Researcher: The target is an NADPH-dependent FMN reductase, or possibly one domain of it, and the binder is a 66-residue minibinder.

Target sequence: MSVKIGYIVGSISSSSINRQVFEATKQLVPAGAELIEIPIADLPMYSPDWDANYPDSAREYKAAISNVDTVIVATPQYNDSLSGVLKNALDWASRPWGQHSFANKPVAVASASIASHGGAKAGGFVADILAFGQAKVLETQINVFVNEETFDASGAFAQLALVSETTEFLNTVVANAK

Starting binder: GLNLEDDTPENQLYRNLRFRAKLRLFFRRRREAEANGEPPPPEPDDLEPSEEELAEDPEYAAFLAQ

Backbone model:
């Protein structure tokens, strides 16, 4: 059966670089795998007041994580760190206490930025958060520098090096999904 | 727009060309700031240009003229 790769796009802006990278990444998914977006935009701000009675959006979100074999968590670099919306999603996944959705889950980190570092610092913080939650975090990240040359008119990656790097990253994610 | 953004090939091309125009505008402004000895524009808030600014992009302008 196919390997299910959950994908969290850690930005909700209308001009999300990370969404464009997600769309291009979908075109490179290997045979025998599928990429399934796990949405985060509808999650309310986390508070422990919710722990006794989760809203439907948070229950659906945690179920979506449980229903996939592995998750790619993709972050922009906002204010030298991960986005607030992504941090909120990671907080929801960590609760209720003892029910961390990422515990023992294979995960991988992606980042994208219009700065040449590709969001690597934010990616490092996401990896640290996931590791604290006892996720099985893939050591290799993909950090995408987005510039004028990155995408063609079809929305695919236009750079052969990025196509190769993304393909290798996805193959590694699939191989480590157990 | 949730249900109003149909995922047709035409709408996808439109969105792709708009996004490429935004990238070109951002990197053009970065080059102009450097040429003038000015600080570069902040990331990522400069990816929300007006429709008039986007229409200055030659690729996007050519698409709109069709």
């Amino acid at each position: 059966m196919s390997v299910k790769i959950g994908y969290i796009v850690g930005s909700i802006s209308s001009s999300s670089i990370n969404r464009q990278v997600f769309e291009a990444t979908k075109q490179l998914v290997p045979a025998g795998a599928e990429l399934i977006e796990i949405p985060i935009a509808d999650l309310p701000m986390y508070s422990p007041d919710w722990d006794a009675n989760y809203p439907d959006s948070a229950r659906e979100y945690k179920a979506a994580i449980s229903n996939v074999d592995t998750v790619i968590v993709a972050t922009p670099q906002y204010n030298d760190s991960l986005s607030g919306v992504l941090k909120n999603a990671l907080d929801w996944a960590s609760r209720p206490w003892g029910q961390h959705s990422f515990a023992n889950k294979p995960v991988a980190v992606a980042s994208a930025s219009i700065a040449s570092h590709g969001g690597a610092k934010a990616g490092g913080f996401v990896a640290d958060i996931l590791a604290f939650g006892q996720a099985k975090v893939l050591e290799t990240q993909i950090n995408v520098f987005v510039n004028e040359e990155t995408f063609d008119a079809s929305g695919a990656f236009a750079q052969l090096a990025l196509v190769s790097e993304t393909t290798e990253f996805l193959n590694t994610v699939v191989a480590n999904a157990k | 727009g949730l249900n109003l953004e149909d995922d047709t090939p035409e709408n996808q091309l439109y969105r792709n060309l708009r996004f490429r125009a935004k990238l070109r505008l951002f990197f053009r402004r970065r080059r102009e700031a450097e040429a003038n000895g000015e600080p570069p524009p902040p990331e990522p808030d400069d990816l929300e240009p007006s429709e008039e600014e986007l229409a200055e992009d030659p690729e996007y302008a050519a698409f709109l003229a069709q």

Where does the binder sit?

Modeller: On a site made mostly of target loops, including a serine-rich stretch around Ser15, the region of Ile114, and the segment from Val146 to Gly155. The binder's first helix supplies most of the starting contacts. All structures and outcomes here come from computation, not experiment.

Researcher: Compared with the starting design, does Leu23→Ser improve predicted binding?

Modeller: No, it declines sharply. Leu23, in the first helix, rests against the target's Val146 and Phe151, and with serine the binder has no reliable placement. A small polar side chain probably cannot cover that hydrophobic patch. We keep the starting design.

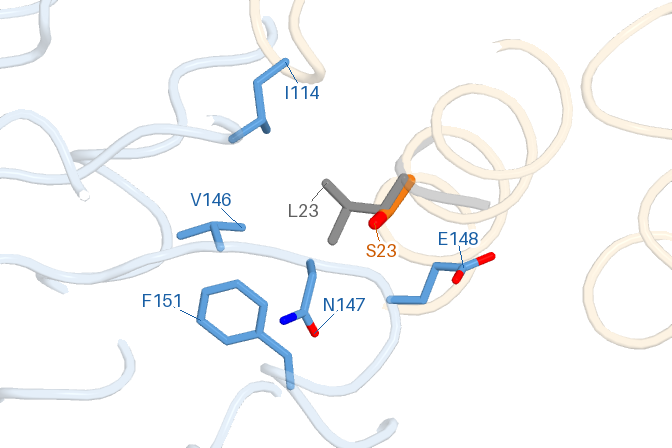
Leu23→Ser laid onto the earlier pose near the target's Val146 and Phe151, with the old side chain gray, the new one orange and target residues blue. Throughout, dashed lines are the polar contacts of just the one model drawn; the discussion ignores those that don't recur across predictions.

Researcher: Is predicted binding better after Asp6→Gly/Glu48→Lys/Glu52→Ala, or not?

Modeller: Better, yes, and this becomes the best design so far. Positions 6 and 48 are in loops and 52 is in the second helix, and none holds a steady target contact before or after. Elsewhere, the binder's Asn16 reaches the target's Gly155, Phe19 reaches Ser16, and Lys22 gains a hydrogen bond to the backbone of Ser15. Shedding negative charge may help indirectly, but no single change can take the credit.

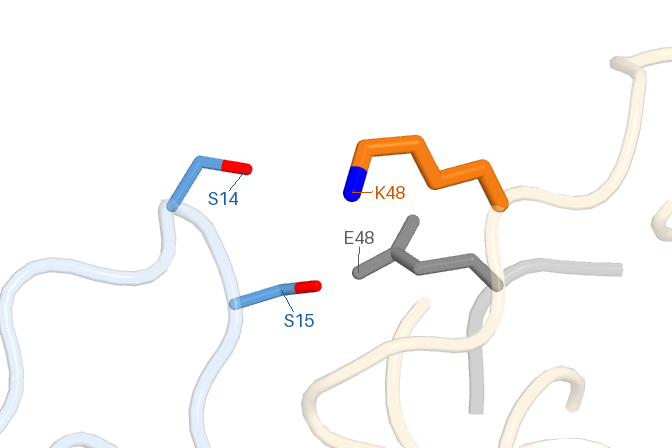
Glu48→Lys with the target's Ser14 and Ser15.

Researcher: What would you anticipate from Lys22→Leu?

Modeller: A decline in predicted binding. Here Lys22, in the first helix, hydrogen-bonds to both the side chain and backbone of the target's Ser15. Leucine cannot do that and only grazes the serine, which plausibly explains the drop. The binder's Leu23 gains contact with the target's Glu148, while its Asp45 loses Ser16. Lysine stays.

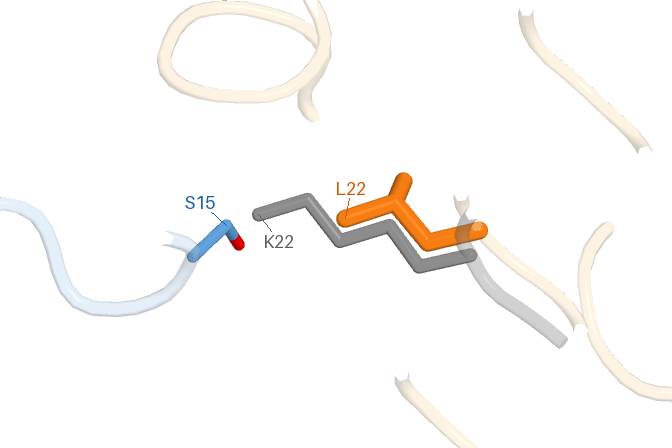
Lys22→Leu beside the target's Ser15.

Researcher: What does Lys22→Arg/Pro49→Val do to affinity?

Modeller: It is predicted to reduce it, so neither change is kept. Arginine retains the charge, but lies against the target's Ser15 without lysine's hydrogen bonds, and the binder's Phe19 loses Ser15 and Ser16. Loop position 49 has no steady contact either way, although replacing proline could loosen the loop.

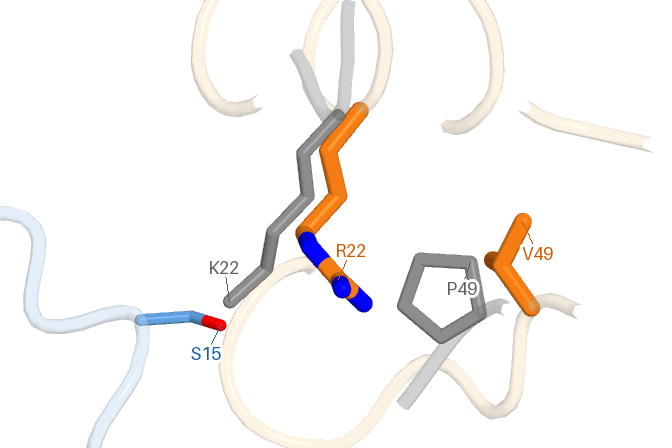
Lys22→Arg/Pro49→Val, with the target's Ser15.

Researcher: Is Asn16→Tyr/Phe19→Met/Phe26→Ala neutral for binding?

Modeller: No, it is predicted to be very detrimental, and we drop it. All three sit in the first helix. Asn16 hydrogen-bonds to the target's Gln20 and the backbone of Ala153 and Ser154. Phe19 nestles among the target's Ser15, Ser16, Ile17, Gln20 and Phe151, and Phe26 covers Ile114. The variant has no dependable pose, perhaps because a compact polar anchor and two aromatic rings go at once.

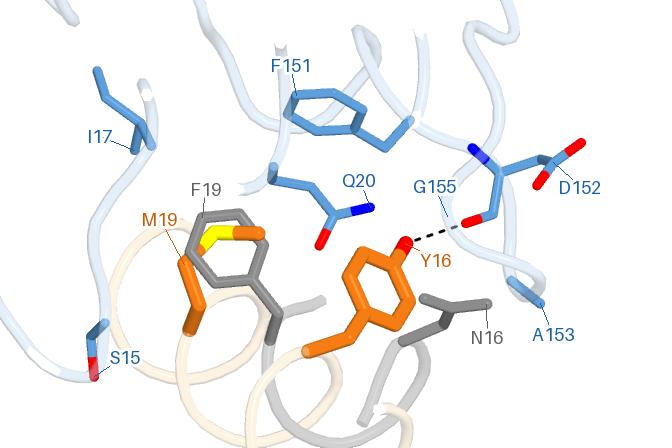
Asn16→Tyr/Phe19→Met near the target's Ile17, Gln20, Phe151 and Ala153.

Researcher: Against the best design so far, does Asp46→Phe/Leu47→Met improve binding?

Modeller: Yes, predicted binding improves, and both changes carry forward. Neither loop residue had a steady target contact. Met47 still has none, but Phe46 now meets the target's Tyr78. That aromatic pairing is the likeliest reason, though it is not isolated. Meanwhile, the binder's Asn16 loses the target's Gly155, and Lys22 loses its hydrogen bond to the Ser15 backbone.

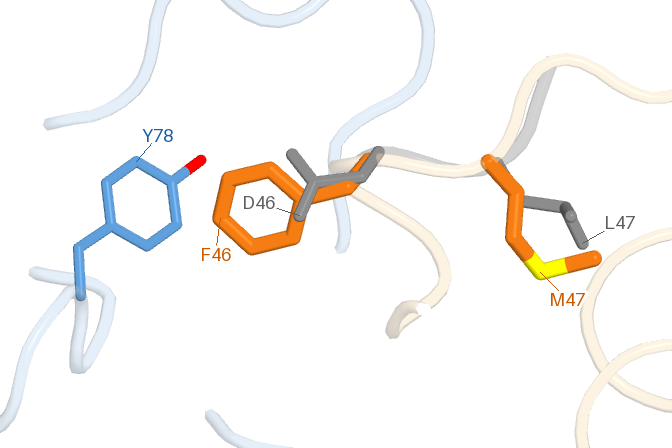
Asp46→Phe/Leu47→Met with the target's Tyr78.

Researcher: Is binding better after Leu17→Ser/Arg24→Ala, or not?

Modeller: No, it is predicted to be far worse, with no trustworthy pose, so both are discarded. In the first helix, Leu17 touches the target's Ala153 and Arg24 lies against Glu148. Shortening them removes nonpolar cover and a positive charge near an acid, and either loss could matter.

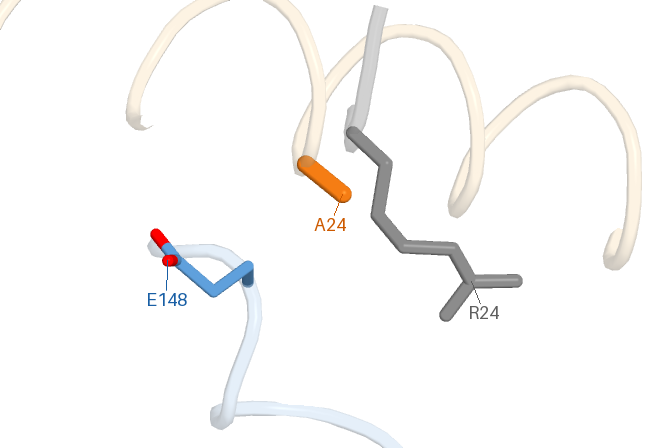
Arg24→Ala near the target's Glu148.

Researcher: What would you expect from Leu2→Pro/Gly6→Glu/Pro44→Phe?

Modeller: A decline in computed binding, so we leave these out. Loop positions 2 and 6 make no steady contact in either form. Phe44 touches the target's Ile17 and Ile114, as proline did, and Lys22 settles against Ser15. However, the binder's Asp45 loses the target's Ser16 and its hydrogen bond to the Ile17 backbone, and Phe46 leaves Tyr78. Proline's rigidity may be what positions those neighbours.

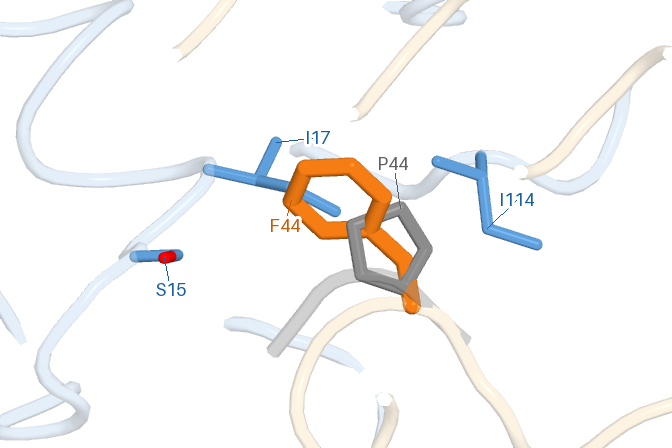
Pro44→Phe among the target's Ser15, Ile17 and Ile114.

Researcher: What does Arg20→Gln/Phe27→Glu/Phe46→Tyr do to affinity?

Modeller: The prediction is a steep reduction, with no convincing pose, and nothing is kept. In the first helix, Arg20 hydrogen-bonds to the backbone of the target's Phe151 and lies along Asp152, while Phe27 contacts Ile114, Asn147 and Glu148. Glutamine loses reach and charge, and glutamate would bring an acid close to Glu148. The milder change at loop position 46, beside the target's Tyr78, cannot be judged separately.

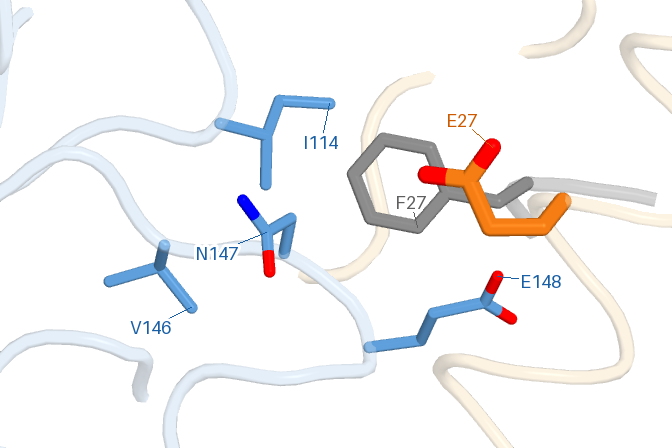
Phe27→Glu near the target's Ile114, Val146, Asn147 and Glu148.

Researcher: On the best design so far, is Lys22→Leu neutral?

Modeller: No, it is predicted to be beneficial, and we adopt it. In this design Lys22 only brushes the target's Ser15, as does leucine, so the hydrogen bonds sacrificed earlier are no longer at stake. The gains appear in the binder's loop: the backbones of Pro44 and Asp45 hydrogen-bond to the target's Ser15, and Asp45 also bonds to Ser11. Leucine may let the loop settle closer. The same change can have opposite effects in different backgrounds.

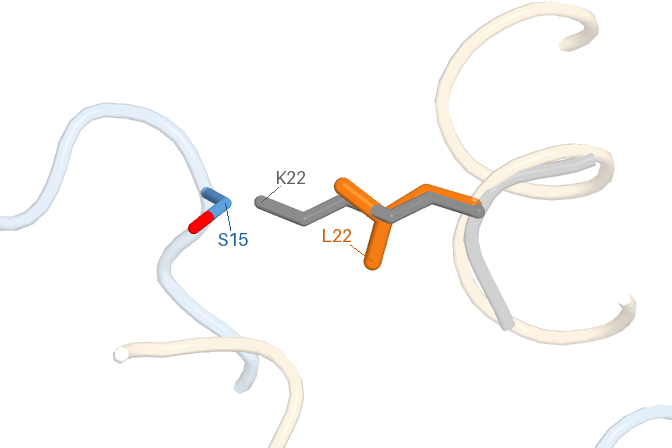
Lys22→Leu next to the target's Ser15.

Researcher: Does Leu13→Arg/Glu43→Phe/Ala52→Ser improve on that design?

Modeller: No, predicted binding declines, and we keep none of them. Leu13, in the first helix, rests on the target's Ala153, which arginine hardly reaches. The binder's Asn16 also leaves Ala153, shifting toward the target's Gln20, Ser154 and Gly155. In the loop, Phe43 keeps glutamate's contact with the target's Ile114 and adds Ala115, while position 52 still has no steady contact. The weakened hold on Ala153 may outweigh the additions.

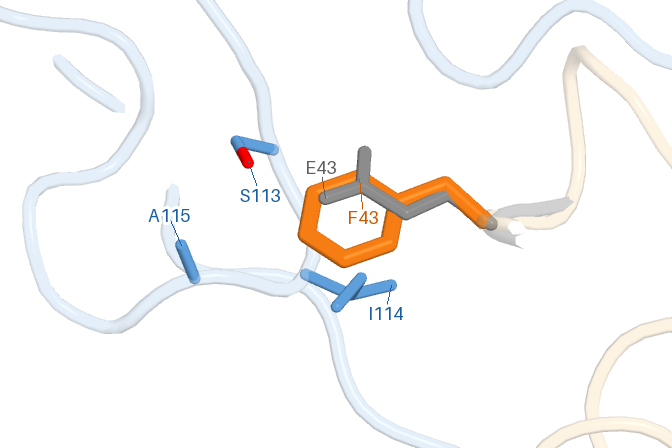
Glu43→Phe beside the target's Ser113, Ile114 and Ala115.

Researcher: Is binding better after Asp45→Asn, or not?

Modeller: It is far worse in the prediction, so aspartate stays. This loop residue hydrogen-bonds to the target's Ser11, Tyr78 and Ile17 backbone, bonds to Ser13 and Ser15 through its own backbone, and touches Ser16. Asparagine engages only Ser13 and Ser15. The binder's Pro44 also loses its hold on the target's Ser15 and Ile17, and Phe46 loses Tyr78. The two side chains are nearly the same size, so the site probably wants a carboxylate to accept bonds from its hydroxyls and backbone NH.

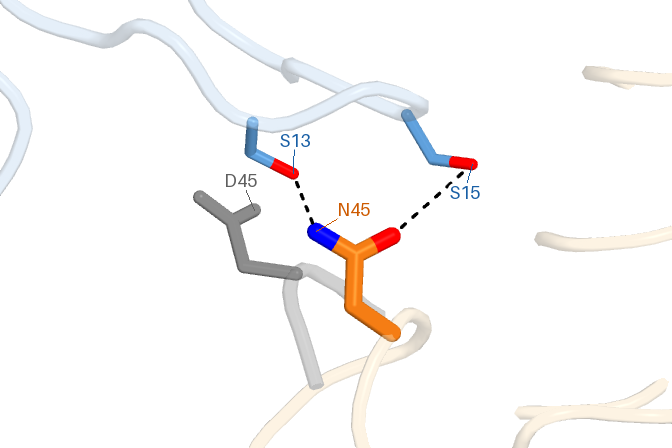
Asp45→Asn with the target's Ser13 and Ser15, the old binder laid onto the new pose.

Researcher: What would you anticipate from Arg20→Glu/Phe27→Ser/Pro44→Glu?

Modeller: A large predicted decline, with no settled pose, so these are set aside. Position 20 loses its donor to the target's Phe151 backbone and turns negative beside Asp152. Position 27 loses the ring against Ile114, Asn147 and Glu148, and position 44 loses the proline that touches the target's Ile17 and Ile114. Any of these could contribute.

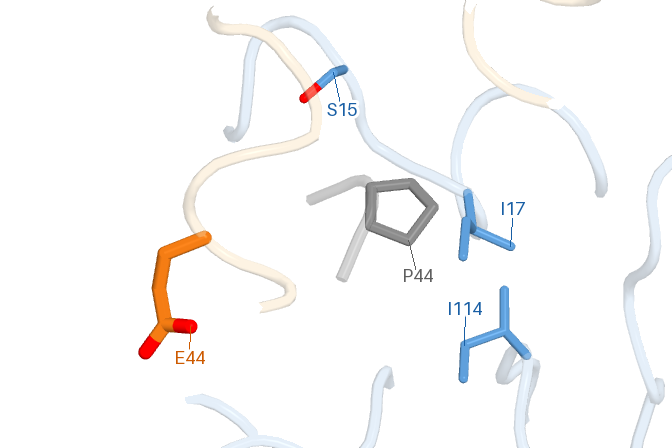
Pro44→Glu laid onto the earlier pose, near the target's Ser15, Ile17 and Ile114.

Researcher: What does Glu43→Pro/Lys48→Pro do to affinity?

Modeller: It greatly reduces predicted affinity, and neither is kept. Position 43 nearly loses the target's Ile114, and position 48 goes from skimming Ser14 to skimming Ser15. The binder's Pro44 loses the target's Ser15 and Ile17, and Phe19 loses Ser15, although Leu23 gains Glu148. The added prolines may force the loop into a shape that fits poorly.

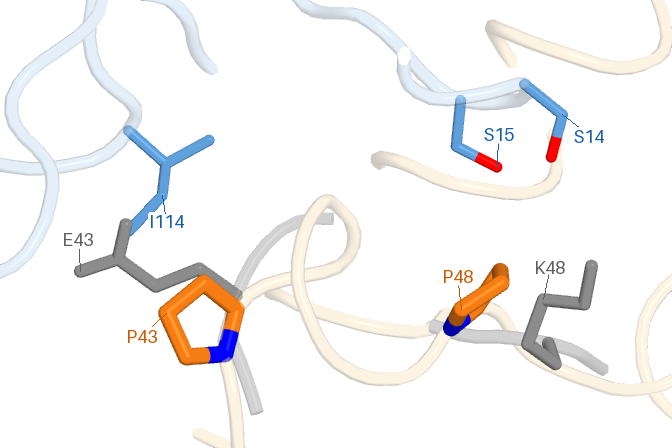
Glu43→Pro/Lys48→Pro with the target's Ser14, Ser15 and Ile114.

Researcher: Is Gln12→Arg/Tyr60→Phe neutral for binding?

Modeller: Yes, about neutral in the prediction, so the best design so far stands. These positions, in the first and third helices, have no steady target contact before or after. The binder's Asn16 merely trades a contact with the target's Ala153 for one with Gly155.

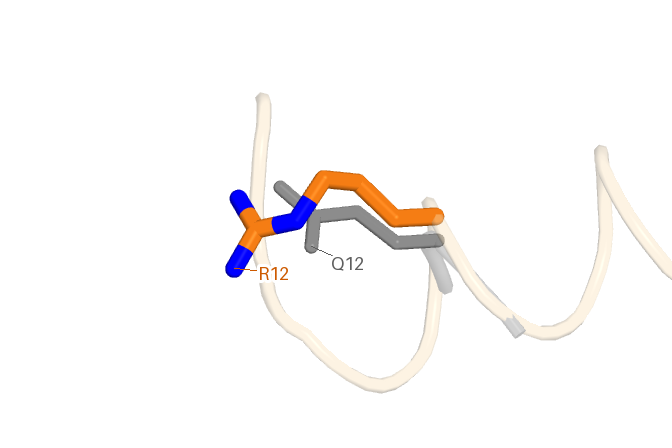
Gln12→Arg, with no target residue close enough to be drawn.

Researcher: Which design is best overall?

Modeller: The one carrying Asp6→Gly/Lys22→Leu/Asp46→Phe/Leu47→Met/Glu48→Lys/Glu52→Ala. It is predicted to bind far better than the start, and its interface is modelled with confidence.

Final binder: GLNLEGDTPENQLYRNLRFRALLRLFFRRRREAEANGEPPPPEPDFMKPSEAELAEDPEYAAFLAQ

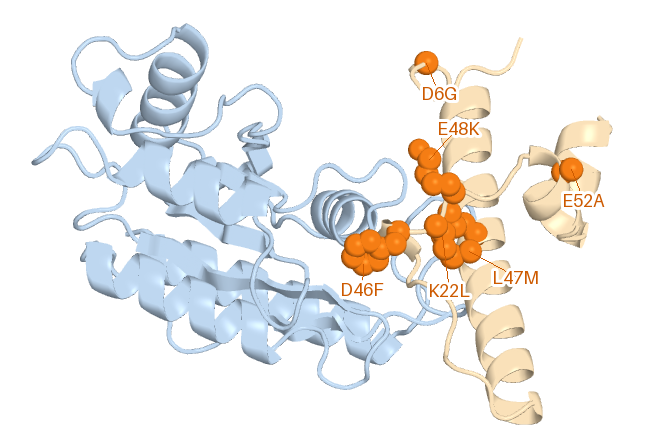
The whole final complex, with the target pale blue, the binder pale orange and side chains that differ from the start as orange spheres.

Researcher: What does this target want from a binder?

Modeller: The predictions favor a helix and a loop working together. On the binder's helix, they favor leucines at 13, 17 and 23 and phenylalanines at 19, 26 and 27, covering the target's Ala153, Val146, Phe151 and Ile114. The binder's Asn16 and Arg20 bond to the target's backbone, and Arg31 forms a salt bridge with Glu148. Leucine suits binder position 22 once lysine's hydrogen bonds are gone.

In the binder's loop, they favor Pro44, a carboxylate at 45 for the target's serine-rich stretch, and an aromatic ring at 46 against Tyr78. The single changes argue most clearly for Leu23 and Asp45, while most other preferences are inferred from grouped changes and contacts. The predictions disfavor small or polar replacements on the hydrophobic face, acids facing the target's Glu148 or Asp152, and extra prolines in that loop.